The target is a polymerase nucleotidyl transferase domain-containing protein from unclassified Bacillota, possibly just one domain of it: MGFRMPRAREREKMLDAALQRFLSGVVSTDVEQVIHFGSHAAGSVNSSSDIDLIVIRPTSLPFVHRADDLVDLFPPGTPVDLLVYTPEEWSHLSANRGFHKQAREEGRVIYDARRRGRASVAEPGGA

The starting binder is a nanobody (VHH): QVKLEESGGGLVQAGRSLRLSCAASEHTSSFSWMGWFRQAPGKERESVAVIVRYGGSTSYADSVKGRFTISRDNAKKTLYLQMNSLKPEDTAVYYCAARRFVSSSPISWGQGTQVTVSS

The two are predicted to dock like this:
């Protein structure tokens, strides 16, 4: 008897695989921390969900270019939103009321280079 | 297809102000970021101002900090650029831009609006 996976479950598997490929590659970069948020991180994946990440790295690039080298770590066509901040920017933004503070407190830190090369790679969302 | 249409450009004297508008075919919350870019004759297109979907954080080119302000109205599907204390060096074609997903989407561009600042 055939078994068909729901569209949301199939998308979640695709997003999970893409995120794992990214995390495997990020260890060779100057990225200091990756925070996973949004519906994928919450396990609330639907057919239009994407990967939402905050990436902390030292950079002098304009915002729109900060992710350019990181996008190559994903399979082509992956629906990913990368918010790239410097450590100083992130410290300032996340200390104040609003989205960034909420993301710091409630998001899942899934990579942290400061733990001596240990990536804290958690399973994305799960229900 | 995302459509972006700029308006508000023109000829203006140095020291004066202009406000650019960009009408989008979708709510501004549909995009990872929206922004304004400009291209002067003989130069490469450069980022001027960007506003990010999550948290509404903004970034500006050093040459316009303190003079230009980006803002958006999600309900009106409109992005704005308030340009104060204009200088002849601000003369360029200004483009509205939006990107839905950083890794998988091309940047959507408007047709551009000319801003000319005379001394």
């Amino acid at each position: 008897m055939g078994f068909r996976m729901p569209r949301a479950r199939e998308r979640e598997k695709m997003l999970d695989a893409a995120l794992q490929r990214f995390l495997s590659g990020v260890v060779s970069t100057d990225v200091e921390q990756v925070i996973h948020f949004g519906s994928h991180a919450a396990g609330s994946v639907n057919s239009s969900s994407d990967i939402d990440l905050i990436v902390i790295r030292p950079t002098s690039l304009p915002f729109v270019h900060r992710a350019d080298d990181l996008v190559d770590l994903f399979p082509p066509g992956t629906p990913v939103d990368l918010l790239v901040y410097t450590p100083e920017e992130w410290s300032h933004l996340s200390a104040n009321r609003g989205f960034h503070k909420q993301a710091r407190e409630e998001g899942r830190v899934i990579y942290d280079a400061r733990r001596r090369g240990r990536a804290s790679v958690a399973e994305p969302g799960g229900a | 297809q995302v459509k972006l249409e700029e308006s508000g450009g023109g000829l203006v004297q140095a020291g004066r102000s202009l406000r650019l508008s960009c009408a989008a075919s979708e709510h501004t919350s549909s995009f990872s970021w929206m922004g304004w870019f400009r291209q002067a004759p003989g130069k490469e297109r450069e980022s001027v101002a960007v506003i990010v979907r999550y948290g509404g954080s903004t970034s500006y080119a050093d040459s316009v900090k303190g003079r230009f302000t980006i803002s958006r109205d999600n309900a009106k599907k409109t992005l704005y650029l308030q340009m104060n204390s204009l200088k002849p060096e601000d003369t360029a074609v200004y483009y509205c831009a939006a990107r839905r997903f950083v890794s998988s989407s091309p940047i959507s561009w408007g047709q551009g609006t000319q801003v000319t600042v005379s001394s």

The site centres on the target's V80 to Y85 strand. Acidic D50, D52 and D81 lie in one part, hydrophobic F63, V64 and L83 in another, and a loop around G77 leads into the strand. Numbering is sequential along each chain, with no antibody scheme. All structures and binding effects described here are computed, not measured.

The first design makes S103Y in CDR3, and the modelled interface deteriorates. The serine lies against target V71 and V80 and hydrogen-bonds to the backbone of T78 and V80. With tyrosine, no reliable binding pose emerges, perhaps because the ring cannot fit so close to the target's main chain.

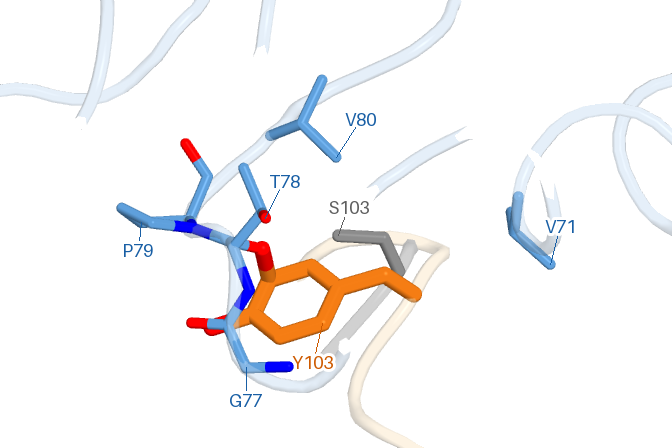
S103Y near target V71, T78 and V80, with the old side chain gray, the new one orange and target residues blue. Throughout, dashed lines are the polar contacts of just the one model drawn; some don't hold up in repeat predictions, and the text doesn't count them.

S32R, in CDR1, is expected to hurt badly. Serine hydrogen-bonds to target D81. Arginine might seem a natural partner for an aspartate, but the complex becomes uncertain, suggesting that size matters more than charge here.

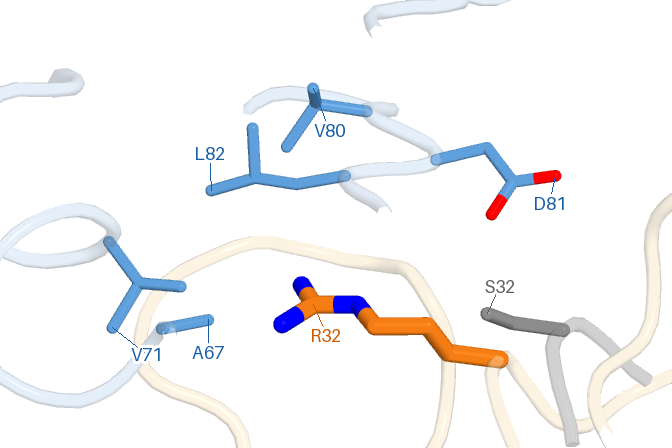
S32R beside target V80, D81 and L82.

With V50M in CDR2, the modelled interaction gets weaker. Valine touches target F63 and V64, whereas methionine keeps only F63 and the binder shifts. Some contacts form elsewhere, but binder V52 loses target F63 and binder Y54 loses its hydrogen bond to target D52. The longer side chain probably displaces the loop.

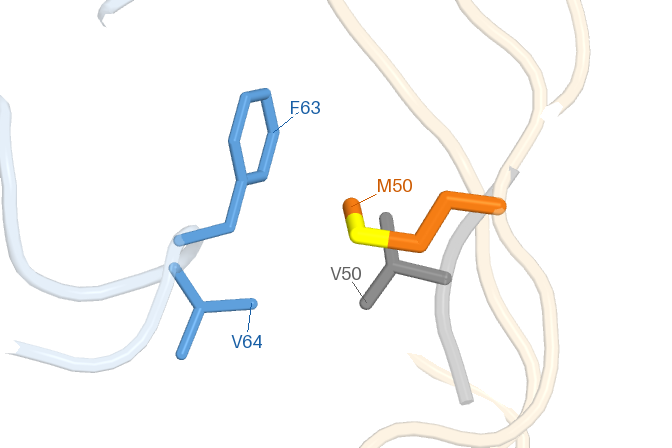
V50M with target F63 and V64.

Y54T makes the nanobody less likely to bind, by the model. This CDR2 tyrosine rests against target F37, D52, L83 and F99 and hydrogen-bonds to D52. Threonine gives no dependable pose and is probably too short to span those residues.

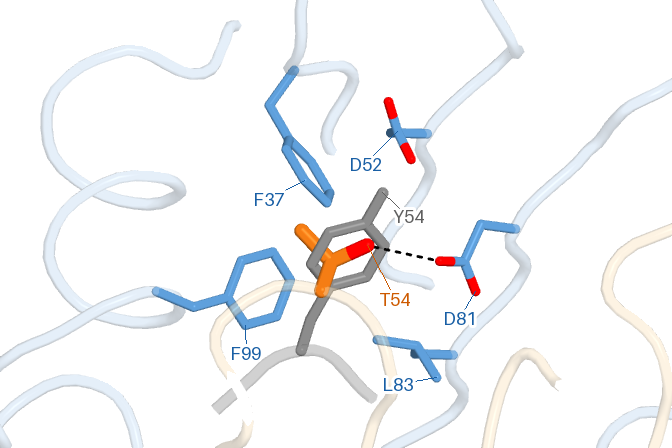
Y54T among target F37, D52, L83 and F99.

V52P, also in CDR2, is expected to hurt. Valine makes hydrophobic contact with target F63 and L83, while the proline design cannot be placed with confidence. Proline restricts the backbone and removes an amide hydrogen, which may distort the loop.

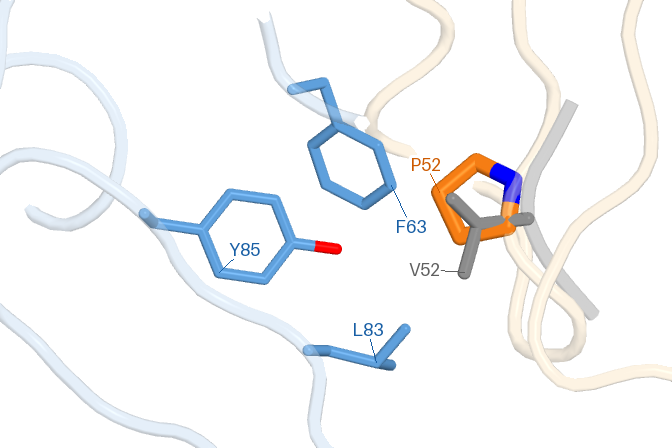
V52P near target F63, L83 and Y85.

Under V52A+Y54L+V102S, the modelled interface deteriorates sharply. The first two replacements shrink side chains that cover target L83, and leucine cannot make the tyrosine's hydrogen bond to target D52. Binder V102 pairs with target V80 through its backbone, which serine could in principle do too. The pose is unresolved, and the blame cannot be divided.

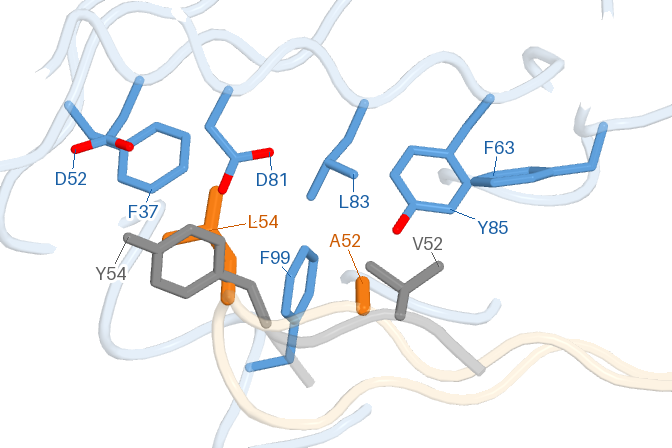
V52A and Y54L with target F37, D52, F63 and L83.

The S32Y design is less likely to bind, by the model. Tyrosine keeps a hydroxyl but holds it much farther out than the serine that bonds to target D81. As with arginine, no convincing pose results, so this position seems to have little room.

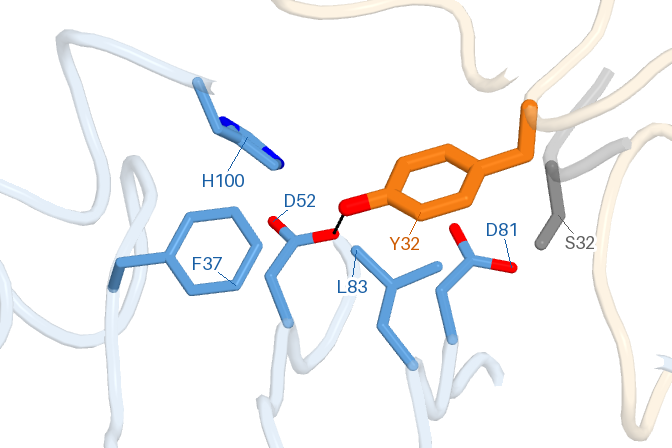
S32Y near target D52, D81 and L83.

R53H+F101L+S103E makes the modelled interaction much weaker. Originally, binder R53 forms a salt bridge with target D81, F101 touches target D50 and P79, and S103 bonds to the target backbone. Removing a positive charge and adding a negative one plausibly suits this acidic site poorly, though the uncertain pose singles out no replacement.

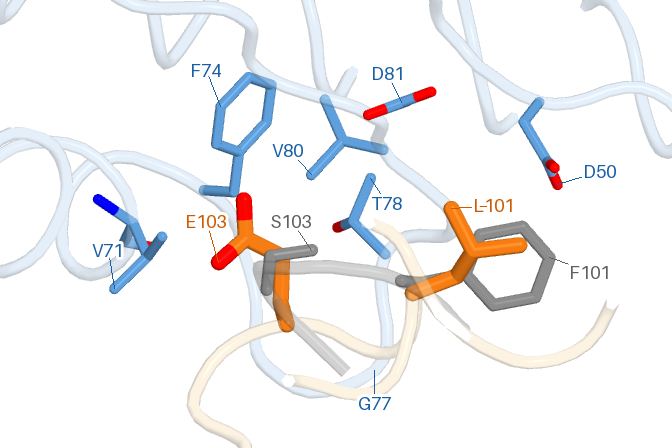
F101L and S103E near target D50, T78, V80 and D81.

R53H alone is also expected to hurt greatly, and again leaves the binder without a clear placement. Histidine is shorter than arginine and mostly neutral, making it a poor substitute in the salt bridge to target D81. This replacement could be enough to explain the previous result.

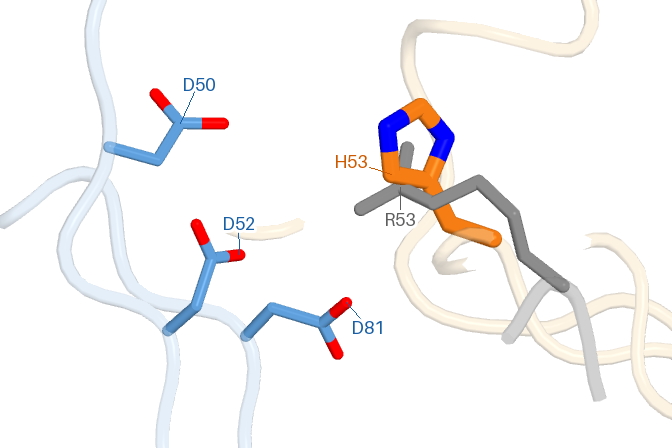
R53H facing target D50, D52 and D81.

With V52S+S57M+S103N, the modelled interface deteriorates markedly. Serine puts a polar group where valine meets target F63 and L83, methionine lacks the hydroxyl that bonds to target Y85, and asparagine adds bulk beside the target's loop. Any of these could contribute, and there is no trustworthy pose to tell them apart.

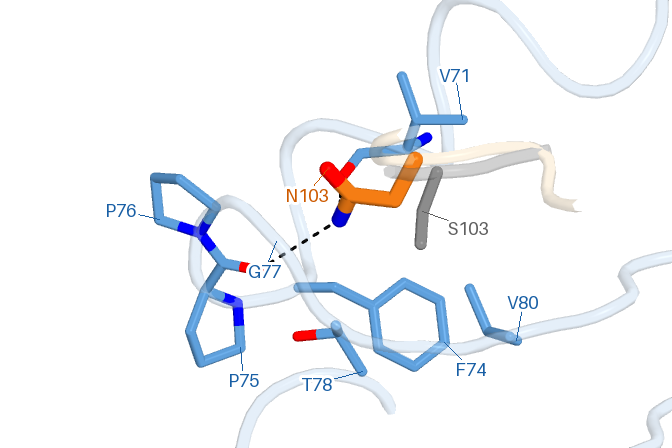
S103N beside target V71, G77, T78 and V80.

W33V+V102Y+S104W is far less likely to bind, by the model. It removes the tryptophan touching target V64 and puts large rings where CDR3 meets target V80 and G77. Lost packing and crowding are both plausible, but the new contacts cannot be established.

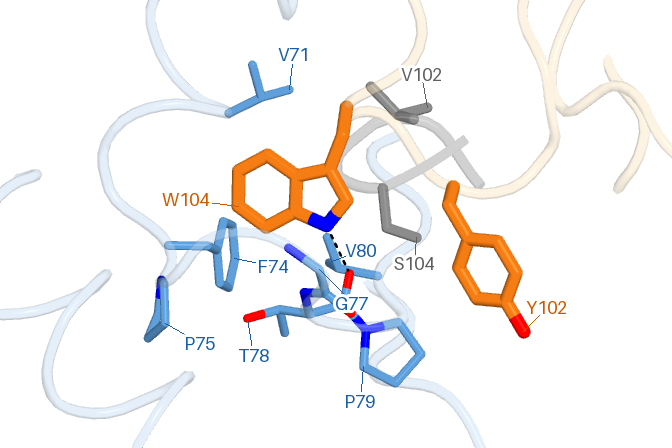
V102Y and S104W along target G77, T78, P79 and V80.

For S32Y+S57L+V102T, the modelled interaction gets much weaker, with no settled pose. S32Y is already unfavorable alone, and leucine gives up the hydrogen bond from binder S57 to target Y85. Threonine resembles the valine that pairs with target V80, but its own effect is unknown. The starting sequence is still the best design so far.

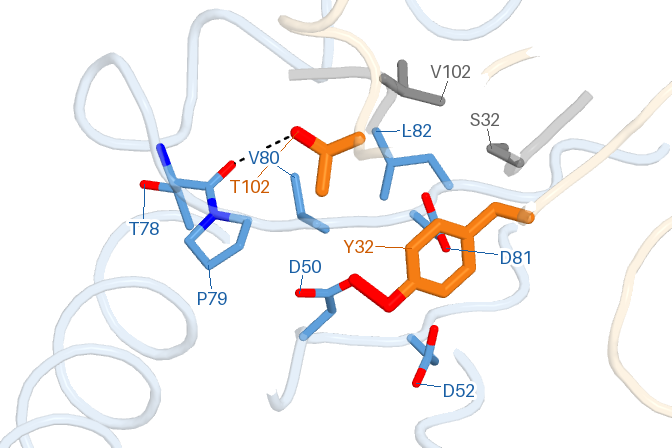
S32Y and V102T near target D52, V80 and D81.

With Y54R+S59L+F101I, the modelled interface improves. Arginine keeps the tyrosine's contacts with target F37, L83 and F99 and turns the hydrogen bond to D52 into a salt bridge. In CDR2, L59 rests on target F63, which serine only grazed. In CDR3, I101 keeps target D50, trades P79 for V80 and D81, and takes over the backbone pairing with V80 from binder V102.

The pose shifts as well. Binder R53 and R99 gain salt bridges to target D52 and D68 respectively, binder V102 replaces S104 against target G77, and binder S57 loses its bond to target Y85. Better charge pairing and hydrophobic coverage may both contribute, but no replacement is isolated. All three carry forward in the best design so far.

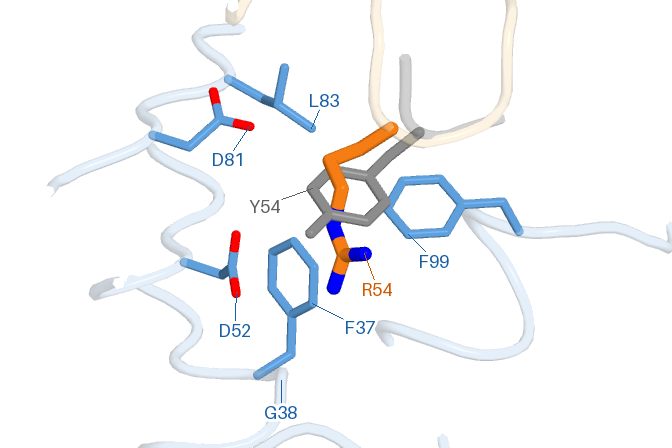
Y54R among target F37, D52, L83 and F99.

Adding G55L to that design is expected to hurt. This CDR2 glycine hardly reaches target F99, while leucine makes contact with target H100. The added contact does not explain the decline, though the turn may need glycine's backbone freedom.

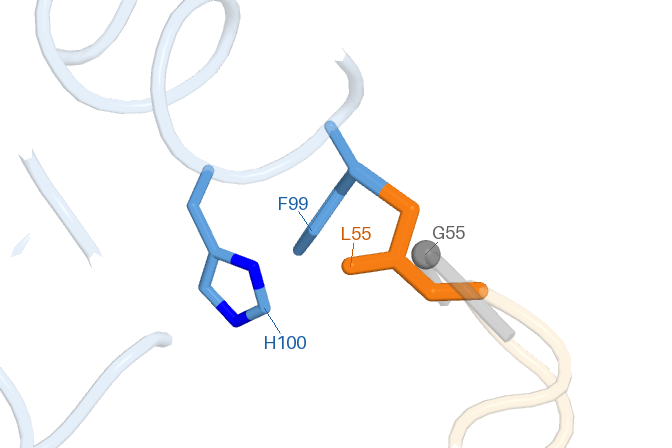
G55L next to target F99 and H100.

With V52Y, the modelled interaction gets stronger. In the best design so far, valine touches only target F63. Tyrosine reaches F63, L83 and Y85 and hydrogen-bonds to the backbone of V84, so it appears to fill a hydrophobic space while satisfying a polar group on the strand. Binder S57 regains target Y85 and meets H100, and binder L59 reaches target E89. Binder W33 loses target V64 and binder R54 loses target F99, but the net gain makes this the best design so far.

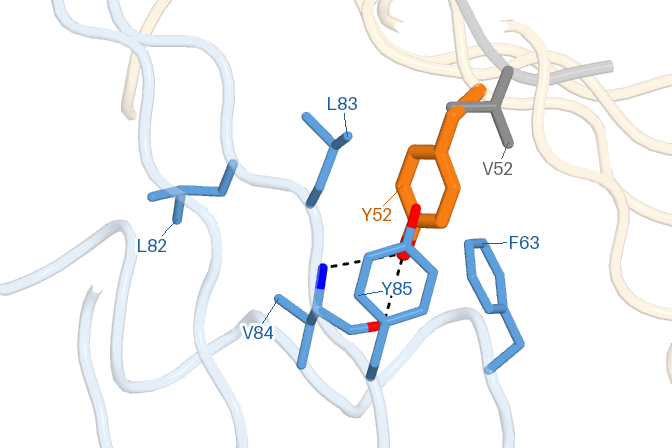
V52Y with target F63, L83, V84 and Y85.

Y52H makes that design much less likely to bind, by the model. Histidine touches target D81 and L83 but gives up F63, Y85 and the bond to V84. Binder S57, L59 and W109 lose contacts too. The smaller ring probably cannot bridge the same space.

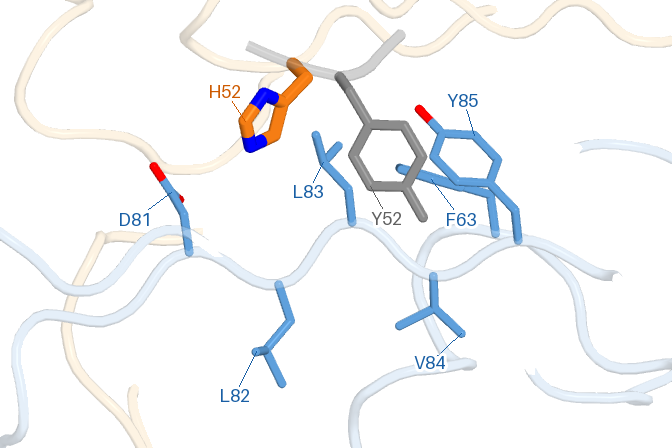
Y52H near target F63, D81, L83 and V84.

With Y52R instead, the modelled interface deteriorates severely. Arginine retains only target F63, and binder S57 loses its hydrogen bonds to target Y85 and H100. A flexible, charged chain seems ill suited to this hydrophobic spot, even with acidic residues nearby.

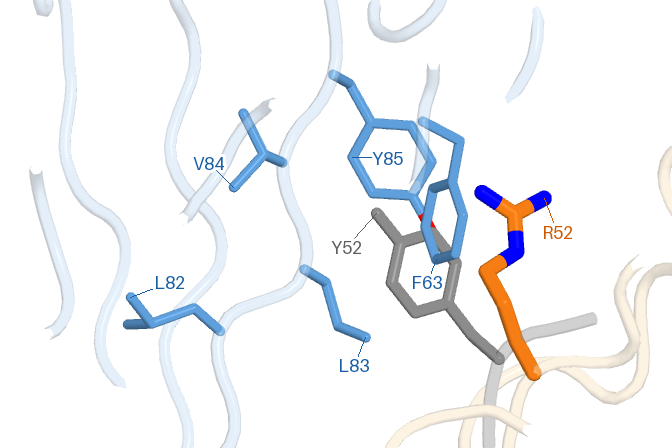
Y52R with target F63, L83, V84 and Y85.

Y52F is expected to hurt a great deal. Phenylalanine still contacts target F63, L83 and Y85, but without the hydroxyl the bond to the V84 backbone is gone. Binder S57 again loses its hydrogen bonds, and binder R54 trades target L83 for F99. The hydroxyl therefore seems to hold the surrounding loop in place, which a ring alone cannot do.

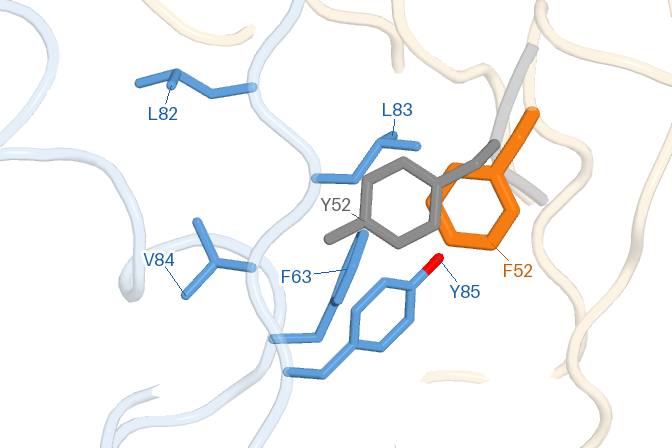
Y52F with target F63, L83, V84 and Y85.

The best design overall is V52Y+Y54R+S59L+F101I. It is much more likely to bind than the start, by the model, although its predicted interface is only moderately confident. Its sequence is: QVKLEESGGGLVQAGRSLRLSCAASEHTSSFSWMGWFRQAPGKERESVAVIYRRGGSTLYADSVKGRFTISRDNAKKTLYLQMNSLKPEDTAVYYCAARRIVSSSPISWGQGTQVTVSS

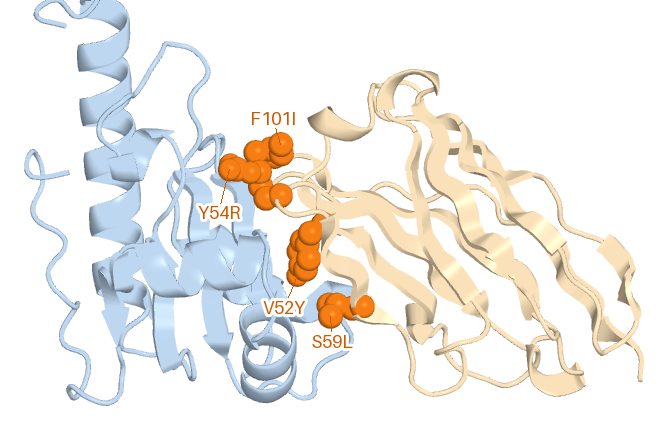
The final complex, with the target pale blue, the binder pale orange and side chains that differ from the start as orange spheres.

Against this target, the predictions favor a CDR2 that combines hydrophobic packing, hydrogen bonding and positive charge. Binder position 52 does best with tyrosine, its ring against target F63, L83 and Y85 and its hydroxyl at the V84 backbone. Arginine at binder position 53 engages target D50, D52 and D81. Position 54 appears to need a long side chain that covers target F37 and L83 and ends in a polar partner for D52. Binder V50 and L59 cover target F63, I101 lies against target V80, and R99 pairs with target D68, although R54, L59 and I101 are supported only as a group.

The predictions also favor small residues in the close approaches: binder S32 at target D81, S103 against the target's loop backbone, and G55 in the CDR2 turn. Binder S57 supplies hydrogen bonds to target Y85 and H100, but is never tested alone. The changes to avoid are bulk at binder positions 32, 50, 55 and 103, shortening 54, losing the charge at 53, and removing the tyrosine hydroxyl at 52.